The surface covered by the binder is built mostly from helices, with two loop residues at its edge. Greasy side chains run through it, flanked by arginines and acidic residues, so it offers both an oily strip and charged partners. It belongs to a DUF1810 domain-containing protein from Rhodobacterales, and the sequence shown may be one domain of it. The binder is a nanobody, a single antibody domain that reaches its target mainly through three loops, CDR1, CDR2 and CDR3.

Target: MSKLERFLEAQERDYRHAMQEILAGRKQTHWIWYIFPQLRGNGHSENSIYYGIENLEEARDYLHNPVLELRLLAAMDAMMFHRDRPAAEILGSVDAAKLRSCATLFHLARPEEQMFRTVLKAFFRGAPCPLTVKAVDQFS
Starting nanobody: QVQLQESGGGLVQPGGSLRLSCAASGSTDNIISMGWYRQPPGKQREWVATITSEGLLLYADSVKGRFAISRDNAKNTVYLQMNDLKPEDTAVYYCNALQLGGRSWGQGTQVTVSS

A model of the two together, with the target as the first chain:
């Protein structure tokens, strides 16, 4: 199984429902790990390990997959509709932190893509996830 | 950047139907999604329906089963078929499109549902 296939399989089941909840402004079910993936090591649950992005190269590969790229950008944009509310009001505080980590990782993977920085500015005062920046800087 | 032009709004009685159109022109490549939002009188703008470039169709709970979003890729036009209209569907309906580079909005079309 390719590394990225785990995301496509999970999204085949849950992407519609995840987008529905984001657009409605209230997360009610569990999908954060494969809709807004974060760098491996930021969480310790089975899902955080399995769906963790291994490194910056995998984040770049994620964005080179046309289905995963469009789904991530659409999900980030759906969050932006709610930019006048705290992300924690929509996702809960734990999952808002995962959004920040995700936006940080993919901003580092593709700096020319404005959506990720825009999400950081709207919900997190432009402040990236420190753990993600530190981990990526160690690999240079 | 796209330019978005809505049409099809109007007055209709409860239980009636309308079909809204949103024609996209200009730089229409790389559209990620298109959708409909509405602003009822005195309320915040709220999400109604979205169609993604993959063809995924998403609906707010308040319109599910009554509204249908569709797309004609040859015309770069998105439609909202609205059936079984209720007074609470009265709003200005806005089309939008997400592209690389940002989201664009139309100017809106009024839908009024009254006896």
């Amino acid at each position: 199984m390719s590394k990225l296939e785990r995301f496509l399989e999970a999204q085949e089941r849950d992407y519609r429902h995840a987008m529905q909840e984001i657009l409605a402004g209230r997360k009610q079910t569990h999908w954060i790990w494969y809709i807004f993936p974060q760098l491996r090591g930021n969480g310790h649950s089975e899902n955080s390990i399995y769906y963790g992005i291994e490194n910056l190269e995998e984040a770049r590969d994620y964005l080179h997959n046309p289905v995963l790229e469009l789904r991530l950008l659409a999900a980030m944009d759906a969050m932006m509709f709610h930019r006048d509310r705290p992300a924690a009001e929509i996702l809960g505080s734990v999952d808002a932190a995962k959004l920040r980590s995700c936006a940080t990782l993919f901003h580092l993977a593709r700096p020319e893509e404005q959506m990720f920085r825009t999400v950081l500015k709207a919900f997190f005062r432009g402040a990236p996830c420190p753990l993600t920046v530190k981990a990526v800087d160690q690999f240079s | 950047q796209v330019q978005l032009q809505e049409s099809g709004g109007g007055l209709v009685q409860p239980g009636g139907s309308l079909r809204l159109s949103c024609a996209a022109s200009g730089s229409t490549d790389n559209i990620i999604s298109m959708g409909w939002y509405r602003q009822p009188p005195g309320k915040q703008r709220e999400w109604v329906a979205t169609i993604t470039s993959e063809g995924l169709l998403l609906y707010a709970d308040s319109v599910k089963g009554r509204f249908a979003i569709s797309r004609d890729n040859a015309k770069n036009t998105v439609y909202l078929q609205m059936n079984d209209l209720k007074p609470e569907d009265t709003a200005v309906y806005y089309c939008n499109a997400l592209q690389l580079g940002g989201r664009s909005w139309g100017q809106g079309t009024q839908v009024t549902v009254s006896s």

Residues are numbered sequentially along each chain, not by an antibody scheme. Both the structures and the verdicts on binding here are computed from predicted complexes; nothing was measured.

In the starting model, the binder's I32 (CDR1) lay against the target's L70, L73 and A74. Framework residues Y37 and W47 met F81 and the Q20/L23 pair respectively. In CDR2, E54 formed a salt bridge with R71, L56 sat against Y15 and R16, and L58 covered R16, M19 and L23, while the backbones of L57 and Y59 hydrogen-bonded to R16 and Q20. In CDR3, L98 rested on D77 and R103 formed a salt bridge with it. Each step below altered the running best, which at first was this starting design.

The first step was Y59F, at the end of CDR2. Y59 held the target's Q20 through a backbone hydrogen bond. The swap left predicted binding about where it was, and Y59 stayed in the running best. F59 kept the same backbone bond, which probably explains why losing the side chain's hydroxyl mattered so little.

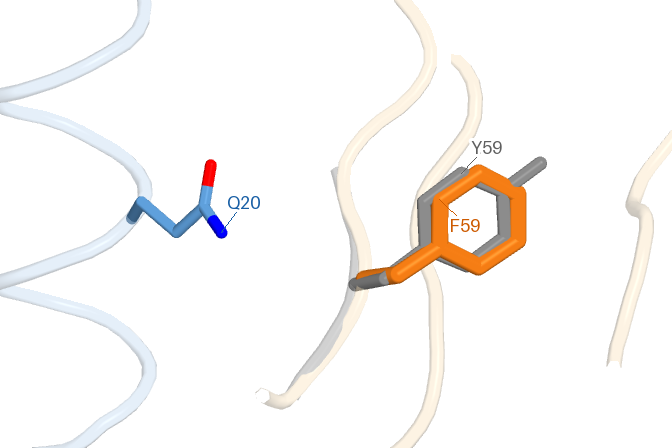
Y59F beside the target's Q20, with the old side chain in gray, the new one in orange and the target's residues in blue. Dashes in these pictures mark polar contacts in a single prediction; the text counts only contacts that most of the models share.

The next step, E54Q, changed the CDR2 residue that lay against the target's R71 and formed a salt bridge with it. The swap was predicted to weaken binding severely, so E54 was kept. The model gave no placement of Q54 reliable enough to read contacts from. Glutamine is close to glutamate in size but uncharged, so the likely cost was the lost attraction to R71.

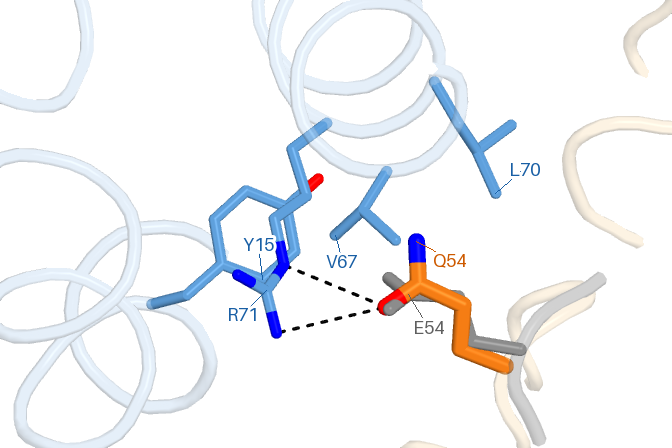
E54Q in CDR2, near the target's Y15, V67, L70 and R71.

L100D moved the work to CDR3, where L100 made only light contact with the target's L73 and E113. Predicted binding became far worse, and the running best did not change. Again the pose was too uncertain to describe. A negative charge placed near the acidic E113, and in place of a greasy side chain near L73, is a plausible cause.

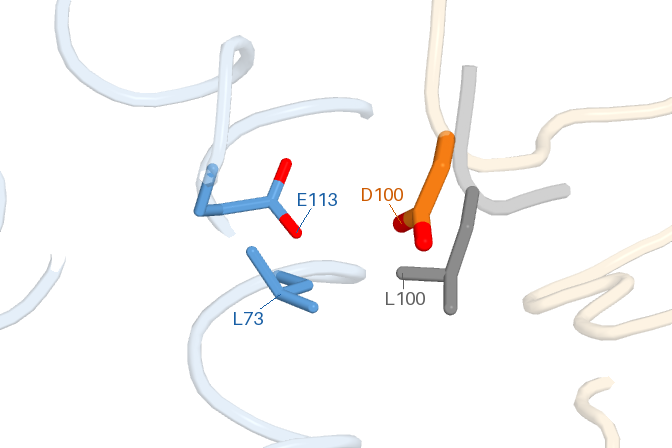
L100D in CDR3, near the target's L73 and E113.

In CDR1, S33 had no lasting contact with the target when S33L was tried. This swap was predicted to strengthen binding by a large margin, and L33 was carried forward. The new leucine lay against the target's A74, while neighboring I32 gave up its own contact there. A larger, greasy side chain probably suits this oily patch better than a small polar one.

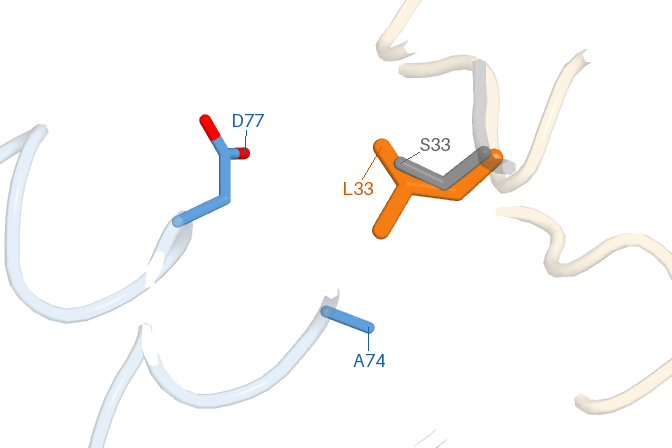
S33L in CDR1, near the target's A74 and D77.

L98I was a subtle change of shape in CDR3, at the leucine resting on the target's D77. It was predicted to bind far worse than the running best, which kept L98. I98 still touched D77, and the one listed loss was elsewhere, between the binder's L58 and M19. Those contacts do not account for so large a drop; isoleucine's different shape may fit less well here.

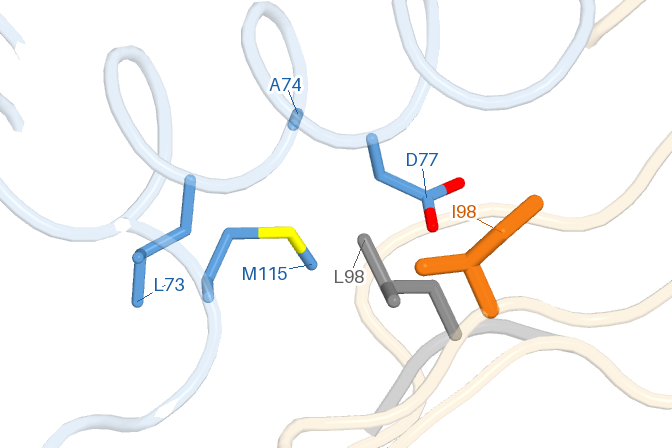
L98I in CDR3, near the target's L73, A74, D77 and M115.

Position 100 came up again with L100R. The leucine was still only lightly engaged, near the target's E69, L73 and E113. This time the swap was predicted to bind better, and R100 joined L33 in the running best. The arginine formed a salt bridge with E69, although it also came close to the target's R110, a like charge. Its attraction to the acidic side chains probably outweighed that repulsion.

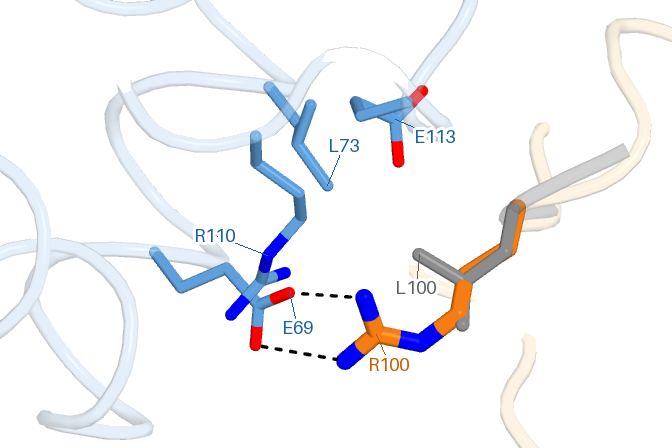
L100R in CDR3, near the target's E69, L73, R110 and E113.

Three swaps then came together: E54G/L57F/R100F. Before them, E54 was paired with the target's R71, the backbone of L57 was bonded to R16, and R100 was paired with E69. The combination was predicted to weaken binding drastically, and none of it was kept. No trustworthy pose emerged, so the new contacts are unknown. Two charged partnerships were removed at once, a likely part of the cause, but the damage cannot be divided among the three.

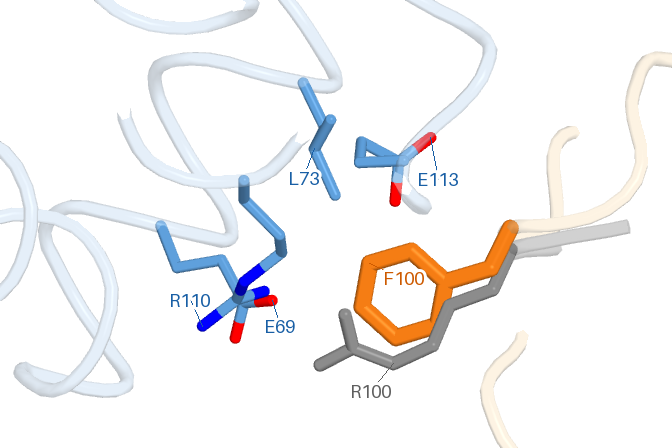
R100F laid onto the earlier design's pose, near the target's E69, L73, R110 and E113.

Another triple, L33G/L98F/R100P, altered CDR1 and CDR3 together. L33 was lightly touching the target's A74, L98 lay on D77, and R100 held its salt bridge with E69. The set was predicted to bind worse, and the running best stood. G33 reached nothing lasting and P100 only brushed E113, while F98 covered A74 and D77 and the side chain of R103 gained a hydrogen bond to the backbone of D77. Those gains apparently did not make up for the lost charge pair and leucine, though the swaps were not separated.

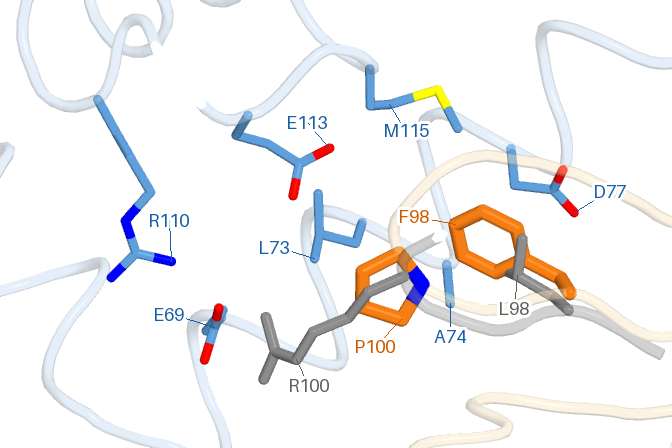
L98F and R100P in CDR3, near the target's E69, L73, A74, D77, R110, E113 and M115.

L58F enlarged a CDR2 side chain that rested on the target's R16 and M19. On its own, it was predicted to weaken binding, and L58 remained. Yet F58 spread over more of the target, touching R16, M19, Q20 and L23. The backbone bond from L57 to R16 disappeared, a possible cost, but the contacts alone do not settle why the broader cover scored no gain.

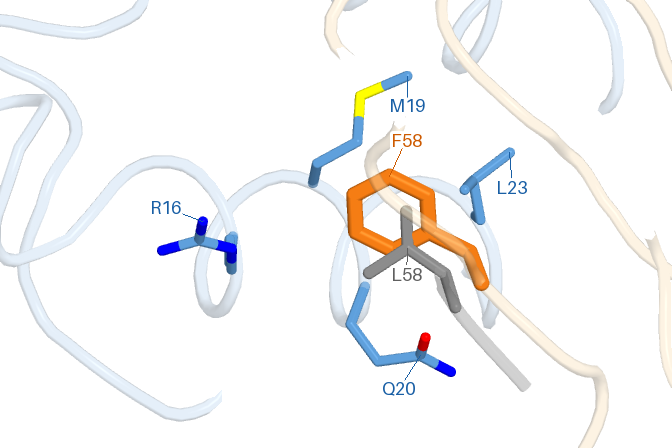
L58F in CDR2, near the target's R16, M19, Q20 and L23.

The same swap returned with company in I32L/S53A/L58F. I32 lay on the target's L70 and L73, S53 came only near L70, and L58 still covered R16 and M19. Predicted binding was again worse, and all three original residues stayed. L32 kept its predecessor's contacts, A53 settled against L70, and F58 repeated its wider spread, once more without the L57 backbone bond. The result resembles that of L58F alone, but what the other two swaps contributed remains unknown.

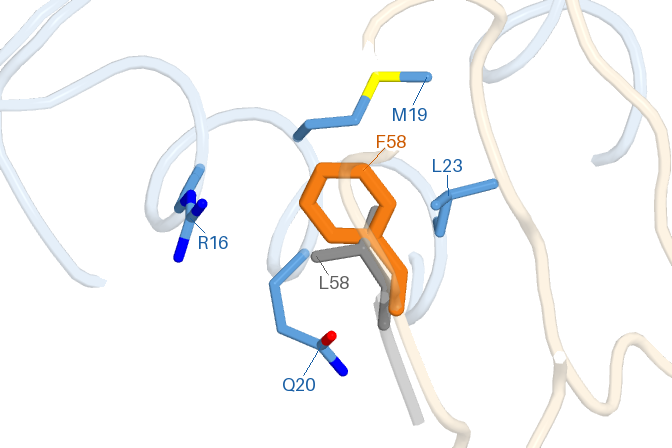
L58F, from the I32L/S53A/L58F combination, near the target's R16, M19, Q20 and L23.

Y59S was a harsher test of the residue whose backbone held the target's Q20, since it removed the aromatic ring altogether. Predicted binding was essentially unchanged, and Y59 was retained. S59 made the same backbone bond. Together with Y59F, this suggests that the side chain at 59 contributes little.

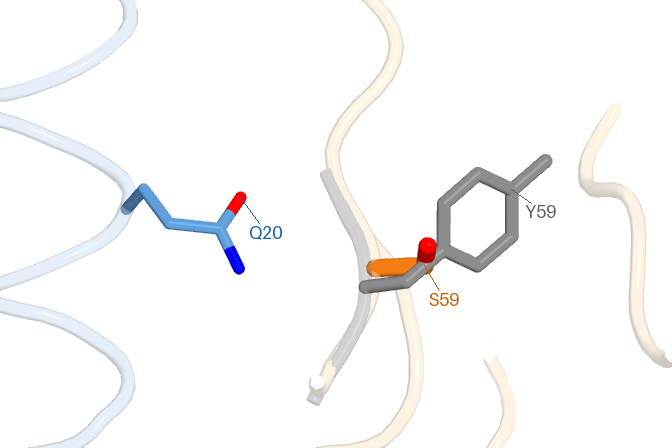
Y59S at the end of CDR2, near the target's Q20.

T50F placed a large ring at a CDR2 position where the threonine only grazed the target's L23. The swap was predicted to bind much worse and was dropped. F50 did lie firmly against L23, and W47 gained contact with F81, so the listed contacts improved while the prediction fell. Crowding by the bulky ring is a reasonable guess, not something the contacts show.

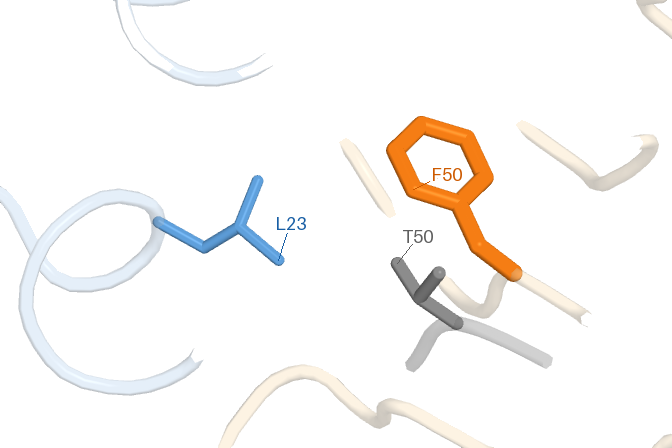
T50F in CDR2, near the target's L23.

At the same position, T50D exchanged the threonine, still close to L23, for a side chain of similar size bearing a negative charge. This too was predicted to weaken binding greatly, leaving T50 in place. D50 stayed near L23 without engaging it closely, and the backbone bond from Y59 to Q20 was lost. A charge facing a greasy leucine is probably unfavorable.

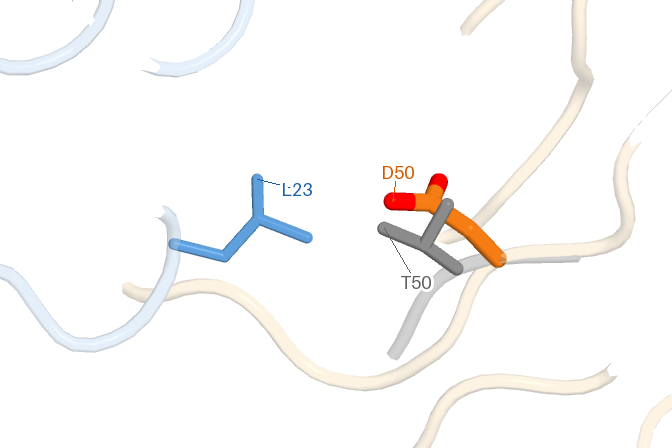
T50D in CDR2, near the target's L23.

L56A trimmed a CDR2 leucine that lay across the target's Y15 and R16. The shortened version was predicted to bind worse, so L56 was kept. A56 still met R16 but no longer reached Y15, and L57's backbone bond to R16 vanished as well. The smaller side chain probably covered too little of the surface.

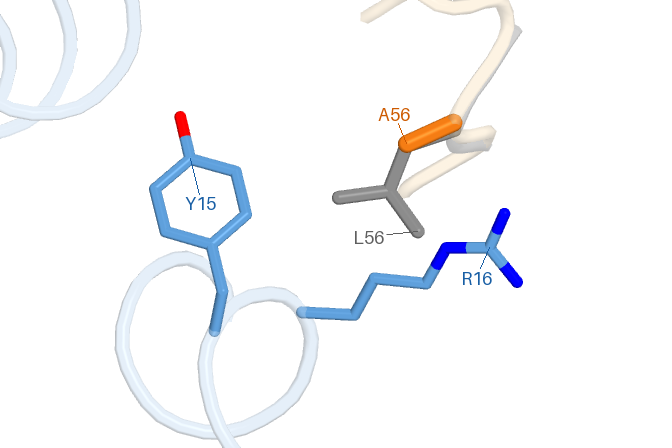
L56A in CDR2, near the target's Y15 and R16.

L58F appeared a third time, now in L58F/L98M/R103I. L58 covered the target's R16 and M19, L98 rested on D77, and R103 formed a salt bridge with D77. The combination was predicted to strengthen binding, and all three swaps entered the running best. F58 again reached Q20 and L23, M98 touched D77, M80 and F81, and I103 lay on F81. L33 also gained D77 and A78, and T50 gained L23. In exchange, the contact of I32 with L70, the L57 backbone bond and the R100–E69 salt bridge were lost. Broader greasy contact around F81 probably helped, but no single swap can claim the gain.

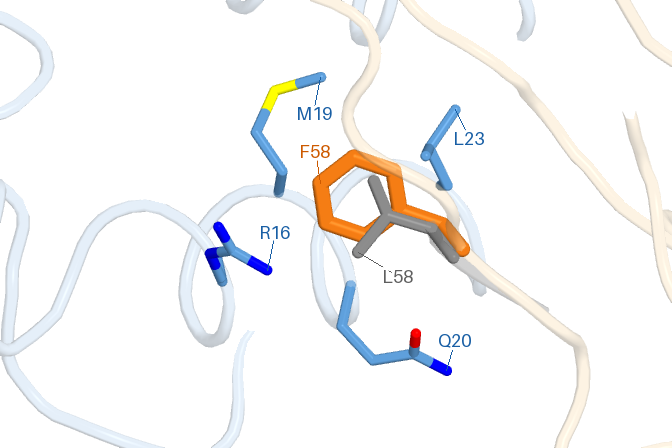
L58F, from the L58F/L98M/R103I combination, near the target's R16, M19, Q20 and L23.

L57E put a charge at a CDR2 position that by now had no lasting contact with the target. Predicted binding held level, and L57 stayed. E57 found no partner either, which fits the flat result. The salt bridge between E54 and R71 was missing from this model, however, and the contacts do not explain why its absence carried no penalty.

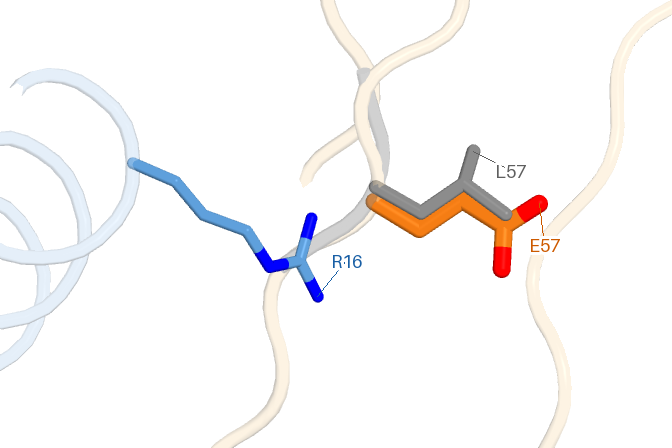
L57E in CDR2, near the target's R16.

Q99A shortened a CDR3 side chain that only skimmed the target's D77. The prediction showed no real difference, and Q99 remained. A99 kept the same slight contact, while L33 picked up F81. The glutamine's polar group seems to have had little to do here.

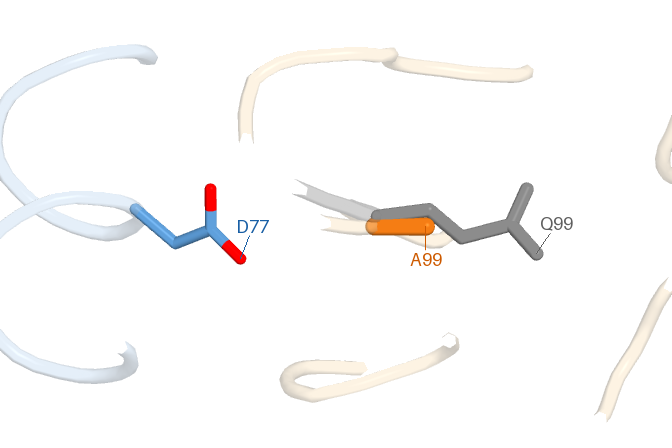
Q99A in CDR3, near the target's D77.

The best design overall was therefore the one carrying S33L, L58F, L98M, L100R and R103I, and it was predicted to bind far better than the starting nanobody.

Final nanobody: QVQLQESGGGLVQPGGSLRLSCAASGSTDNIILMGWYRQPPGKQREWVATITSEGLLFYADSVKGRFAISRDNAKNTVYLQMNDLKPEDTAVYYCNAMQRGGISWGQGTQVTVSS

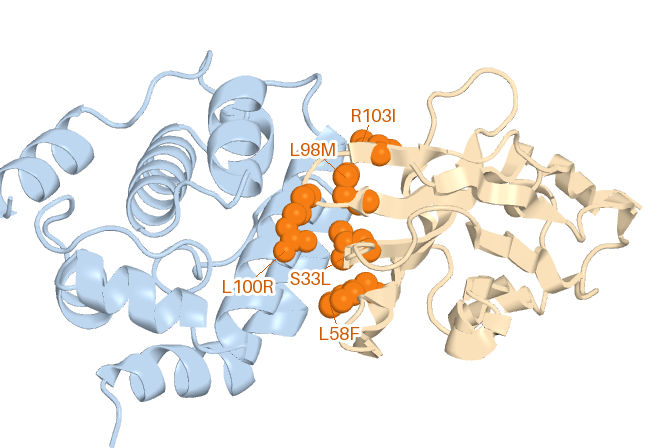
The whole final complex, with the target in pale blue, the binder in pale orange and the side chains that differ from the start as orange spheres.

In its modelled interface, R100 formed a salt bridge with the target's E113, and E54 kept its bridge to R71.

For this target, the predictions favor a binder that lays greasy side chains along the helices and places charges only opposite their partners. Leucine at 33 suits the patch around A74, D77 and A78, and leucine at 56 is worth keeping over Y15 and R16. Position 50 should stay small and uncharged, since both phenylalanine and aspartate there were predicted to be very costly. Near the target's acidic E69 and E113, position 100 favors arginine and should not be aspartate. Glutamate at 54 is the better choice facing R71, although the L57E result leaves some doubt about how much the salt bridge itself contributes.

Around D77 and F81, methionine at 98 and isoleucine at 103 did well together with phenylalanine at 58, whereas isoleucine at 98 did badly. Phenylalanine at 58 was unfavorable without those partners, so it is best treated as part of that set. Positions 57, 59 and 99 tolerated the single swaps tried, and 59 seems to need only its backbone. More contact was not always better: several swaps that touched more of the target were still predicted to bind worse.